# Fitting a nanobody to a STAS/SEC14 domain-containing protein

Let's begin with the surface our nanobody covers. The target, a STAS/SEC14 domain-containing protein, presents aromatic and aliphatic side chains where helices meet strands. Beside this hydrophobic patch lie a glycine-rich loop and helical faces carrying charged residues.

Here is the target: MVELHKHGALLTLRYLPPYGDRDERAYLDALIEIGRNESAFALLAVFAGGGGLSPAGEREQALWFKATRERFERHCRALAIVRPDANPRMIETFQRLWSMPLTATSDEQAARRFITQHMETA

And here is the starting nanobody: EVQLVESGGGVVQPGGSLRLSCAASGFILSYGVSYWYRQAAGIERELIATIFYDGGTTYVDSVKGRFTISRDNSENTMYLQMNSLRAEDTGLYYCARVPIGFNWFLYWGQGTLVTVSS

Folding the sequences together gives this model.
């Protein structure tokens, strides 16, 4: 199941069970939609640790990253990733990929506090 | 099918050198972040070196100056050059990789054994 919601400046992407055959396309379409945002926003991305991409899906995500990174970084004020296996290595890796304030945690409430803090001070 | 296949492990004396290879199929290494990990008997896998999509590298202190991670994009293969090997470098060496993006999904190779003994 993939859902993308917008509430004010907060975009929430959820990629959660139950998983289905259409989820990969829905996730990639959500990335495209997020990448079109031209106003200040924050992204909360919530995963359960399943739902890996096919080789073709990973290629499309990588091409999206290369094409979109600069615009995304210009408008995204905070990025919080929620998943049960979050760890410091994940944060270190993502901070080399993205320049905005970001965190990764297993606690969605902590992720939302992170976003609120960085949206209030921007 | 997605695969990471390590090779180049073996038995060497202290002070020796080895070059490990990690050949990828089913995905492109430069569309992700790639790692070398090692696991000694009785302990958890530890990260030792990272190479990013843009060719940037990082190392843990215990291997810095002795080990070099590199990638050949035309062969879709990653390497670990290990010099000045020590007994404590003995273990299983794994290549690993994550895609660029928001979904963290770590792919692992099967491992190659390095034994450093006198």
């Amino acid at each position: 199941m993939v859902e993308l919601h917008k509430h004010g400046a907060l975009l929430t992407l959820r990629y959660l069970p139950p998983y289905g055959d259409r989820d990969e396309r829905a996730y990639l379409d959500a990335l495209i939609e997020i990448g079109r945002n031209e106003s200040a926003f924050a992204l909360l991305a919530v995963f359960a640790g399943g739902g890996g991409l096919s080789p073709a899906g990973e290629r499309e995500q990588a091409l999206w990253f290369k094409a979109t990174r600069e615009r995304f970084e210009r408008h995204c004020r905070a990025l919080a990733i929620v998943r049960p296996d979050a760890n410091p290595r994940m944060i270190e890796t993502f901070q080399r990929l993205w320049s905005m304030p970001l965190t990764a945690t297993s606690d969605e409430q902590a992720a939302r506090r992170f976003i609120t803090q960085h949206m209030e001070t921007a | 099918e997605v695969q990471l296949v390590e090779s180049g492990g073996g038995v060497v004396q202290p002070g020796g050198s080895l070059r490990l290879s990690c050949a990828a199929s089913g995905f492109i290494l430069s569309y992700g972040v790639s790692y070398w990990y090692r696991q000694a008997a009785g302990i958890e896998r530890e990260l030792i070196a990272t190479i990013f999509y843009d060719g940037g590298t990082t190392y843990v202190d215990s291997v810095k100056g002795r080990f070099t991670i590199s990638r050949d994009n035309s062969e879709n293969t990653m390497y670990l050059q290990m010099n000045s090997l020590r007994a404590e470098d003995t273990g299983l060496y794994y290549c690993a990789r994550v895609p660029i993006g928001f979904n963290w999904f770590l792919y692992w190779g099967q491992g190659t054994l390095v034994t450093v003994s006198s």

Every structure and outcome we discuss is computed, with predicted complexes judged at their interface and nothing measured. Numbering runs sequentially along each chain, without an antibody scheme.

At the start, the binder's CDR3 loop lays F102, N103 and W104 against the hydrophobic patch. CDR1 meets the target helix bearing R59 and K66, while CDR2 reaches target R69, R96 and L97. Each step mutates the binder's running best and is compared with it.

## Step 1: I100→L and F105→H

We make I100→L and F105→H in CDR3, and predicted binding is stronger. Isoleucine packs against target F65, with a backbone hydrogen bond to Q61. Leucine gives up that bond but spans target A62, F65 and L97. Histidine simply inherits phenylalanine's contact with target G52. Leucine's broader hydrophobic fit is a plausible explanation, though the mutations are not separated. Both enter the running best.

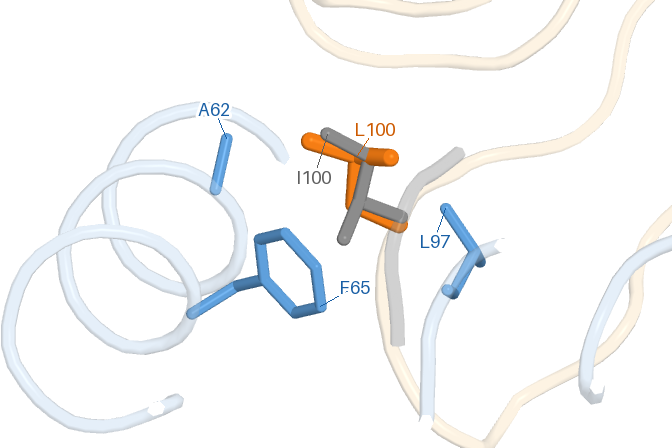
I100→L beside target A62, F65 and L97, with the old side chain gray, the new one orange and target residues blue. Throughout, dashed lines are the polar contacts of just the one model drawn; the text follows the consensus of the predictions, so the two can differ.

## Step 2: N103→Q and W104→M

With N103→Q and W104→M in CDR3, we get a poorer predicted binder. Glutamine stays against target Y27 and F47 but loses asparagine's hydrogen bonds to Y27 and G51. Methionine keeps target M90 and F94 and reaches I81, yet surrenders tryptophan's packing against R83 and T93. A thin, flexible chain may be a poor substitute for that broad ring.

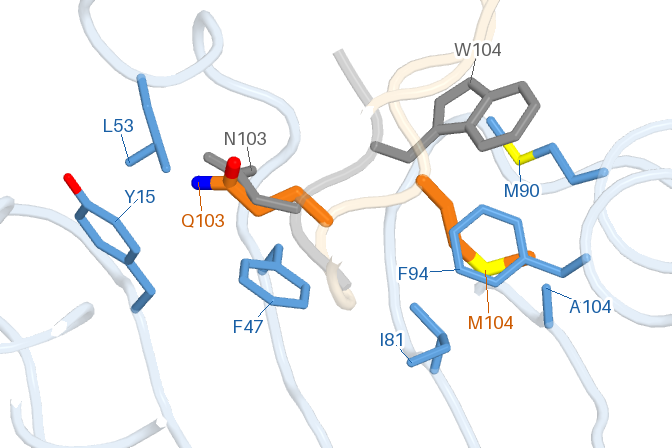
N103→Q and W104→M with target F47, L53, I81, M90 and F94.

## Step 3: Y31→E and H105→F

Next come Y31→E in CDR1 and H105→F in CDR3, and predicted binding is about the same. Glutamate preserves tyrosine's packing against target R59 and A62 and adds a salt bridge to R59. Either ring at binder position 105 meets target G52. An exposed charge pair may barely repay the cost of shedding water. The running best stands.

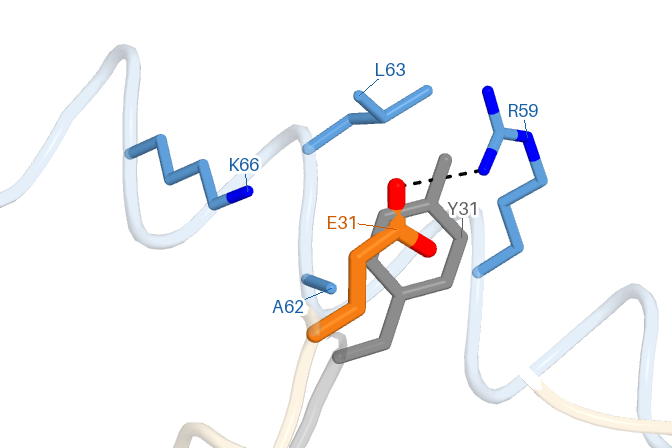
Y31→E near target R59, A62, L63 and K66.

## Step 4: S30→D and D54→S

Pairing S30→D in CDR1 with D54→S in CDR2 is computed to be unfavorable. Binder S30 only grazes target K66, whereas aspartate forms a salt bridge with it. Binder position 54 has no consistent partner before or after. These contacts don't explain the loss.

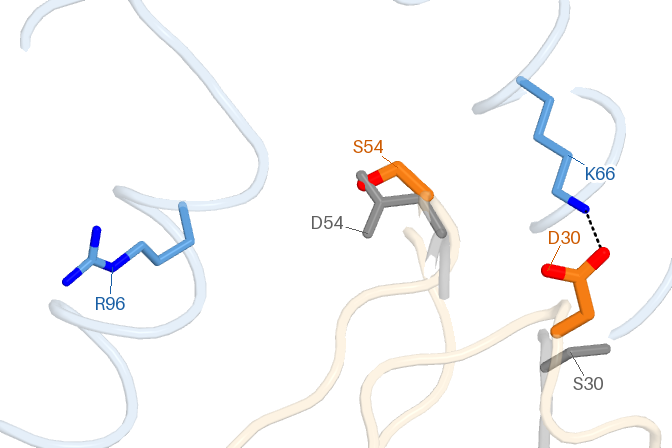
S30→D and D54→S with target K66 and R96.

## Step 5: F27→I and Y53→L

F27→I in CDR1 and Y53→L in CDR2 leave the modelled interaction essentially unchanged. Binder position 27 remains at the fringe of target E58. The new leucine holds target K66 and L97 but lacks tyrosine's contact with F65 and hydrogen bond to R69. New packing of binder V98 against target M90 and F94 may compensate. Neither mutation is kept.

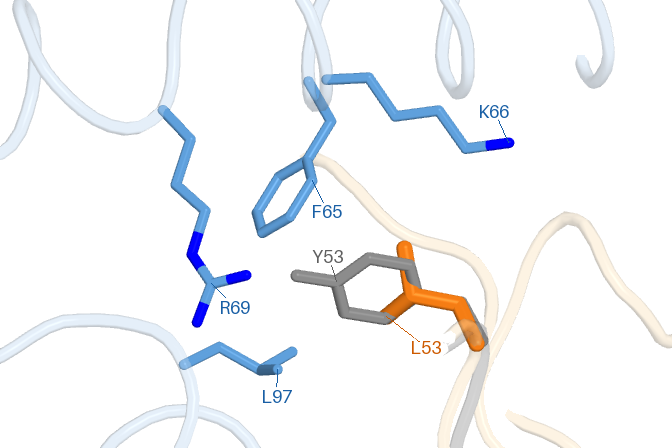
Y53→L among target F65, K66, R69 and L97.

## Step 6: F27→M, L100→V, G101→E and Y107→G

Combine F27→M in CDR1 with L100→V, G101→E and Y107→G in CDR3, and predicted binding is far weaker. The shorter valine retains target F65 but loses A62 and L97. Glutamate presses against target L53 and Q61, putting bulk and charge where glycine has no side chain. Either change could be costly near a hydrophobic surface. Binder positions 27 and 107 make little contact to begin with.

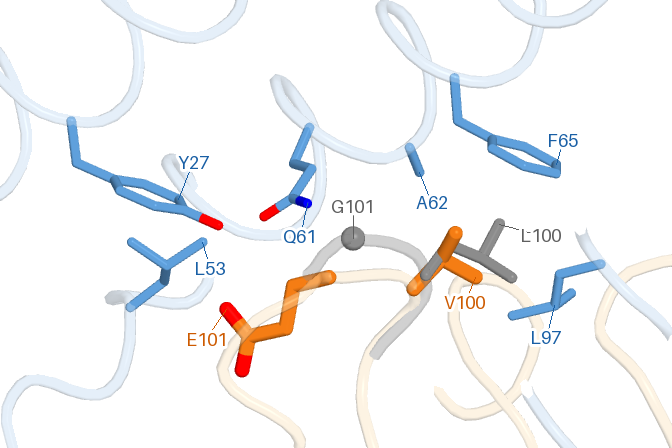
L100→V and G101→E with target L53, Q61, A62, F65 and L97.

## Step 7: Y53→N, D54→E, R97→S and L100→F

Now we take Y53→N and D54→E in CDR2 with R97→S and L100→F in CDR3, and the modelled interaction gets weaker. Asparagine loses tyrosine's packing on target F65, K66 and L97, and serine cannot replace arginine's salt bridge to target E58. Phenylalanine keeps target F65 and L97 but misses A62, while glutamate finds no stable partner. The cost may be shared among several losses.

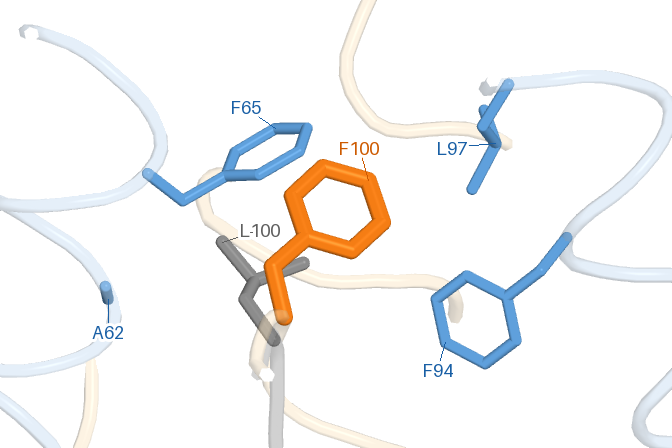
L100→F beside target A62, F65, F94 and L97.

## Step 8: F52→S, G56→Q, N103→F and W104→F

F52→S and G56→Q in CDR2, together with N103→F and W104→F in CDR3, give a much poorer predicted binder. Serine abandons the ring's contacts with target R96 and L97, and glutamine adds none. Binder F103 spreads from target Y15 to the glycine-rich loop, but binder F104 no longer packs against target R83. The added contact apparently cannot offset the other changes.

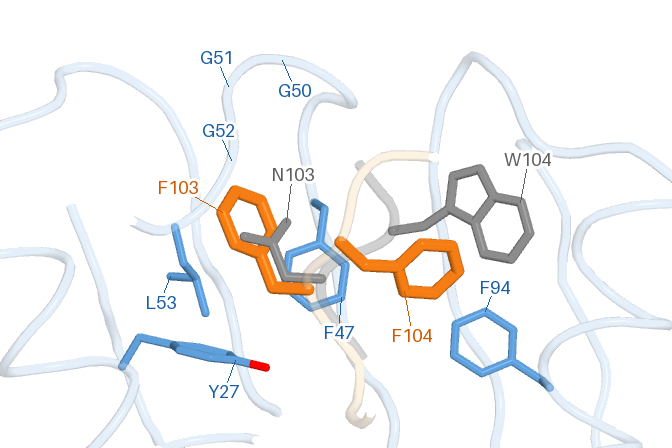
N103→F and W104→F with target Y27, F47, G51, G52, L53 and F94.

## Step 9: G26→I and P99→N

With G26→I in CDR1 and P99→N in CDR3, predicted binding is weaker. Isoleucine settles against target P55, which glycine hardly reaches. Asparagine replaces proline's packing on target E58 with a hydrogen bond. Elsewhere, binder Y35 loses its hydrogen bond to target T93, and binder Y53 leaves target F65. Perhaps the local gains disturb the wider fit.

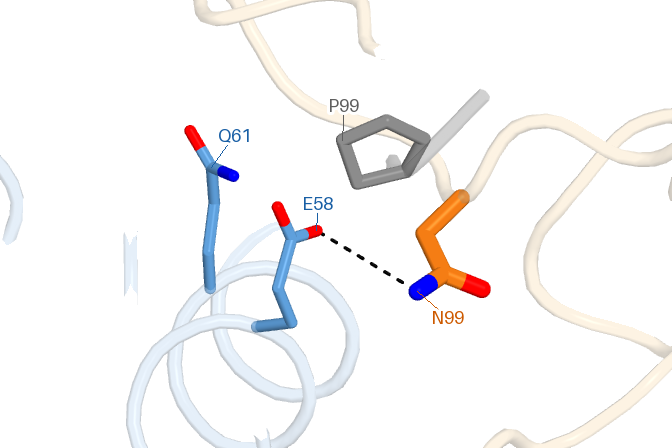
P99→N next to target E58 and Q61.

## Step 10: L100→A and G101→S

The neighboring CDR3 mutations L100→A and G101→S are computed to be strongly unfavorable. Alanine still touches target F65 and L97 but loses A62. Serine hydrogen-bonds to target Q61, which glycine only brushes, and binder P99 loses target E58. Reduced hydrophobic burial, or the loss of glycine's backbone freedom, could outweigh the new bond.

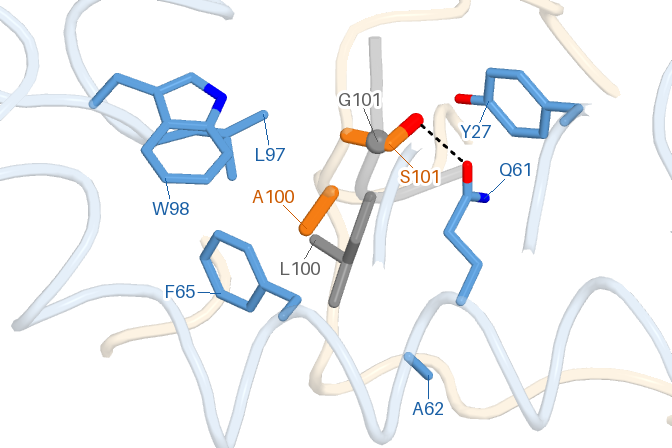
L100→A and G101→S with target Q61, A62, F65, L97 and W98.

## Step 11: Y31→D and N103→Q

Y31→D in CDR1 and N103→Q in CDR3 give a better predicted binder. Aspartate retains the packing on target R59 and A62 and forms salt bridges to both R59 and K66, where the glutamate of step 3 bridges only to R59. Glutamine, longer than asparagine, loses the bond to target G51 but reaches L53 and hydrogen-bonds to R83 and Q61.

Both join the running best. Notice that N103→Q also appears in step 2, with the opposite outcome, so its companions evidently matter.

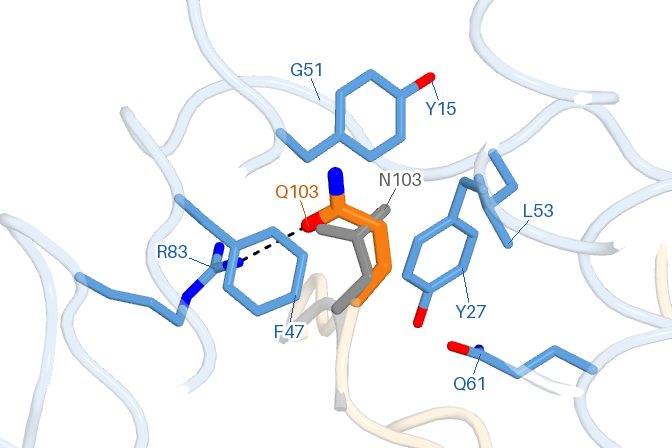
N103→Q among target Y27, F47, G51, L53, Q61 and R83.

## Step 12: D31→F, V33→A, L100→G and G101→S

We make D31→F and V33→A in CDR1 with L100→G and G101→S in CDR3, and the modelled interaction gets much weaker. Phenylalanine lies along the target helix but forfeits the salt bridges to R59 and K66. Alanine scarcely reaches target T93, and glycine removes leucine's packing on target A62, F65, K66 and L97. Serine again bonds to target Q61, apparently too little in return.

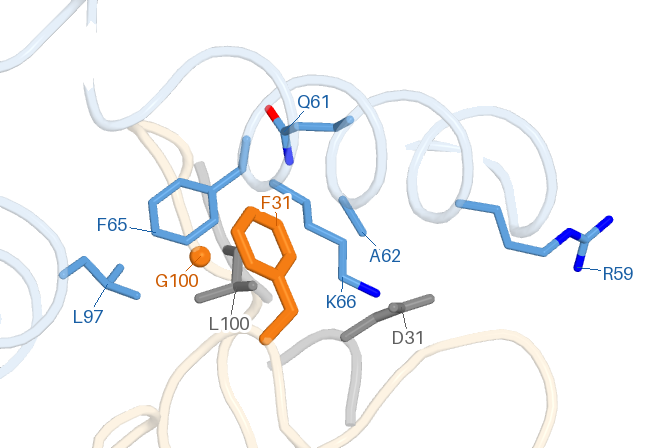
D31→F and L100→G with target R59, Q61, A62, F65, K66 and L97.

## Step 13: P99→R and W104→L

After P99→R and W104→L in CDR3, predicted binding is weaker. Arginine adds a salt bridge to target E58, where proline only packs. Leucine maintains contact with target M90 and F94 but loses both the packing and the backbone hydrogen bond at R83. As in steps 2 and 8, shrinking the tryptophan is a plausible cost.

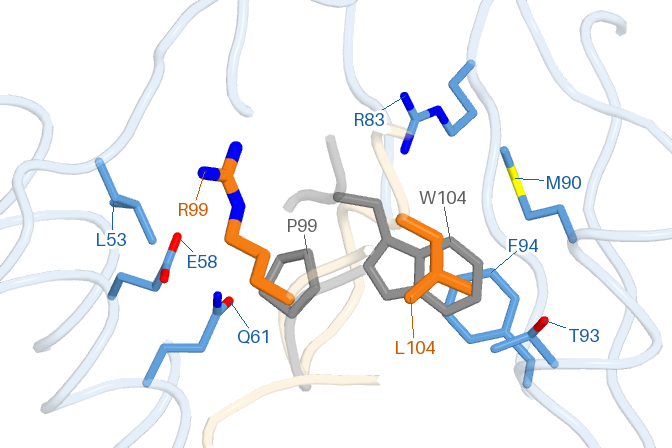
P99→R and W104→L with target E58, R83, M90, T93 and F94.

## Step 14: S30→Y, P99→K, F102→I and Q103→Y

S30→Y in CDR1, with P99→K, F102→I and Q103→Y in CDR3, yields a far poorer predicted binder. This variant cannot be placed reliably, so its contacts are unknown. Beforehand, binder S30, P99 and Q103 meet target K66, E58 and Y27, respectively, and binder F102 nestles among target L31, L43, F47, W64, F72, L79, I81 and W98. Isoleucine might underfill that pocket, but this is conjecture.

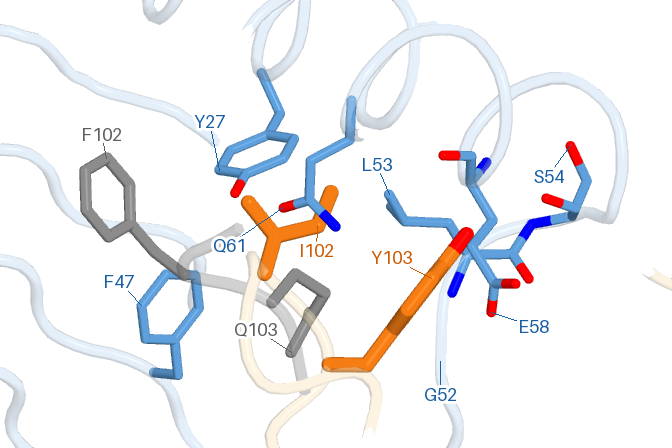
F102→I and Q103→Y, laid onto the earlier design's pose, near target Y27, F47, L53 and Q61.

## Step 15: I28→L, F52→Y, H105→Y and L106→E

With I28→L in CDR1, F52→Y in CDR2, and H105→Y and L106→E in CDR3, the modelled interaction gets stronger. Binder Y52 keeps target R96 and trades L97 for T93, polar surroundings that may suit tyrosine. Binder Y105 rests on target G52, replacing histidine's hydrogen bond to the G50 backbone. Leucine eases away from target R59, and binder position 106 still lacks a steady partner. No single mutation can take the credit, and all four pass into the running best.

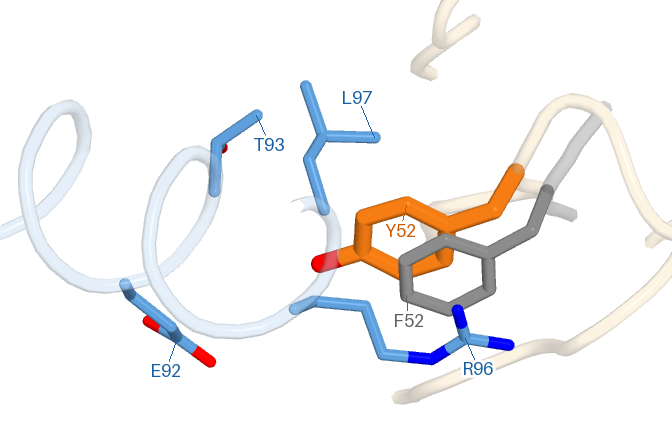
F52→Y beside target E92, T93, R96 and L97.

## Step 16: P99→Q and Q103→Y

P99→Q and Q103→Y in CDR3 leave predicted binding roughly level. Glutamine hydrogen-bonds to target E58, which proline now only skims. Tyrosine keeps target Y27, F47 and L53 and adds Y15, G51 and G52. There seems to be room for a ring here, but the extra contacts bring no clear gain, so the running best stands.

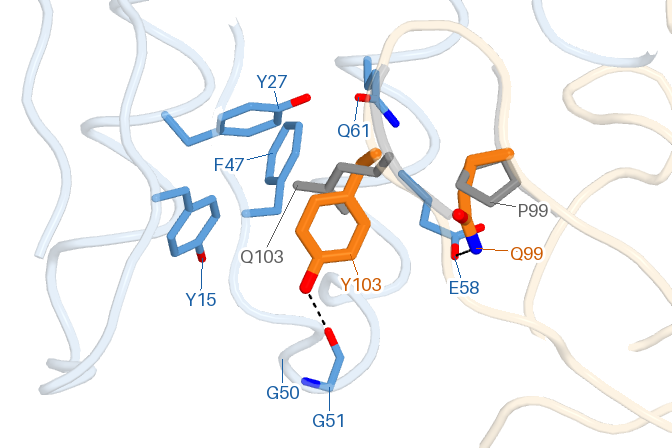
P99→Q and Q103→Y with target Y15, Y27, F47, G51 and E58.

## Step 17: S30→Y, L100→W, Q103→Y and Y107→H

S30→Y in CDR1 plus L100→W, Q103→Y and Y107→H in CDR3 is computed to be highly unfavorable. Binder Y30 preserves the backbone bond to target K66, binder Y103 packs much as in step 16, and histidine makes no lasting contact. Tryptophan reaches target T93 but loses A62 and the backbone bond to Q61. Its bulk may displace its neighbors, since binder V33, Y53 and G101 also lose contacts.

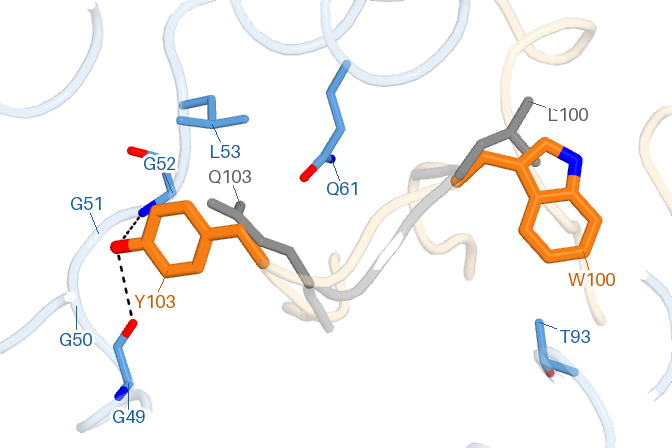
L100→W and Q103→Y with target G51, G52, L53, Q61 and T93.

## Step 18: D31→L and Y53→F

D31→L in CDR1 and Y53→F in CDR2 make a poorer predicted binder. Leucine keeps target A62 but cannot form aspartate's salt bridges to R59 and K66, and binder S30 loses its bond to that lysine. Phenylalanine preserves tyrosine's packing on target F65 and L97 and adds R69. The missing charge looks the likelier cause.

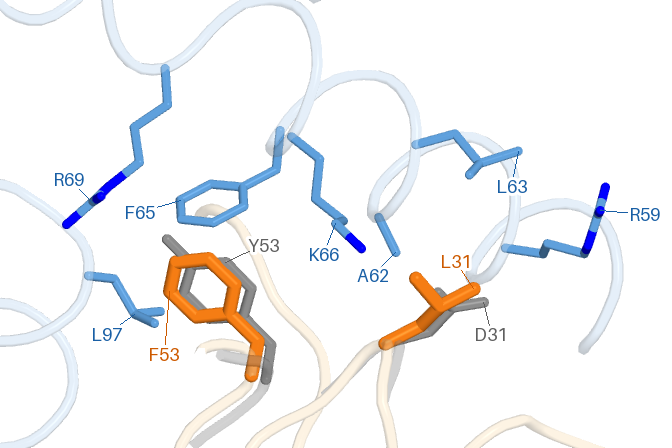
D31→L and Y53→F with target R59, A62, F65, K66, R69 and L97.

## Step 19: Y53→H, G56→L, G101→S and W104→L

With Y53→H and G56→L in CDR2 and G101→S and W104→L in CDR3, predicted binding is much weaker. Histidine retains target F65 but loses L97, while binder position 56 stays peripheral. Serine exchanges glycine's backbone bond to target W98 for a bond to Q61. Binder L104 keeps target M90 and F94 but stops packing against R83, R89 and T93. Lost aromatic surface and an altered loop may both contribute.

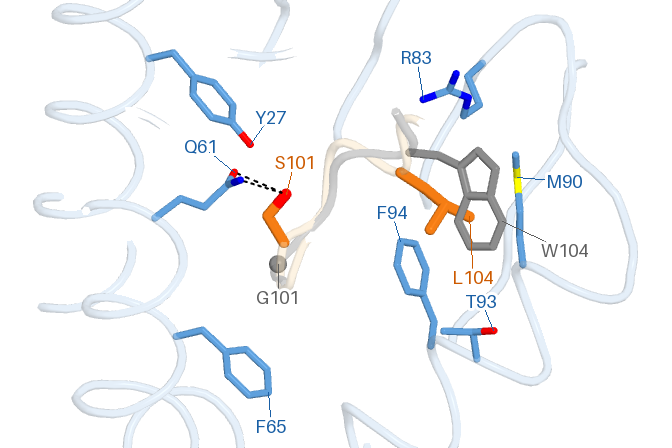
G101→S and W104→L with target Q61, R83, M90, T93 and F94.

## What this target wants from a binder

The overall best is the design from step 15, a far better predicted binder than the start, with a confidently modelled interface. It carries I28→L, Y31→D, F52→Y, I100→L, N103→Q, F105→Y and L106→E.

Here is its sequence: EVQLVESGGGVVQPGGSLRLSCAASGFLLSDGVSYWYRQAAGIERELIATIYYDGGTTYVDSVKGRFTISRDNSENTMYLQMNSLRAEDTGLYYCARVPLGFQWYEYWGQGTLVTVSS

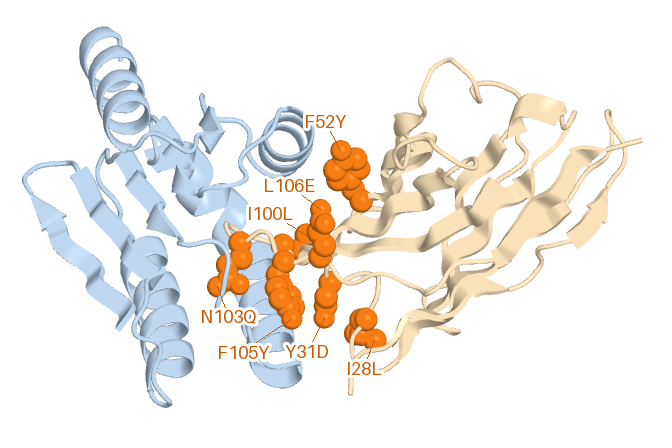
The final complex, with the target pale blue, the binder pale orange and side chains that differ from the start as orange spheres.

Because mutations always arrive together, our lessons about single positions are inferences. The predictions favor a hydrophobic CDR3 core, with binder F102 in the pocket around target W64 and W98, binder W104 across target R83, M90 and F94, and a medium-sized leucine at 100 against target A62, F65 and L97. They favor glycine at binder position 101, while 103 accommodates glutamine or, in one pairing, tyrosine.

Around that core, they favor complementary charges: binder D31 with target R59 and K66, and binder R97 with target E58. Tyrosines at binder positions 52, 53 and 105 cover the edges, although 53 and 105 show some tolerance.

What the predictions discourage is shrinking the aromatic anchors, going smaller or bulkier than leucine at 100, adding a side chain at 101, or trading the aspartate at 31 for a hydrophobic residue. In these models, an extra hydrogen bond or salt bridge does not make up for a disturbed core.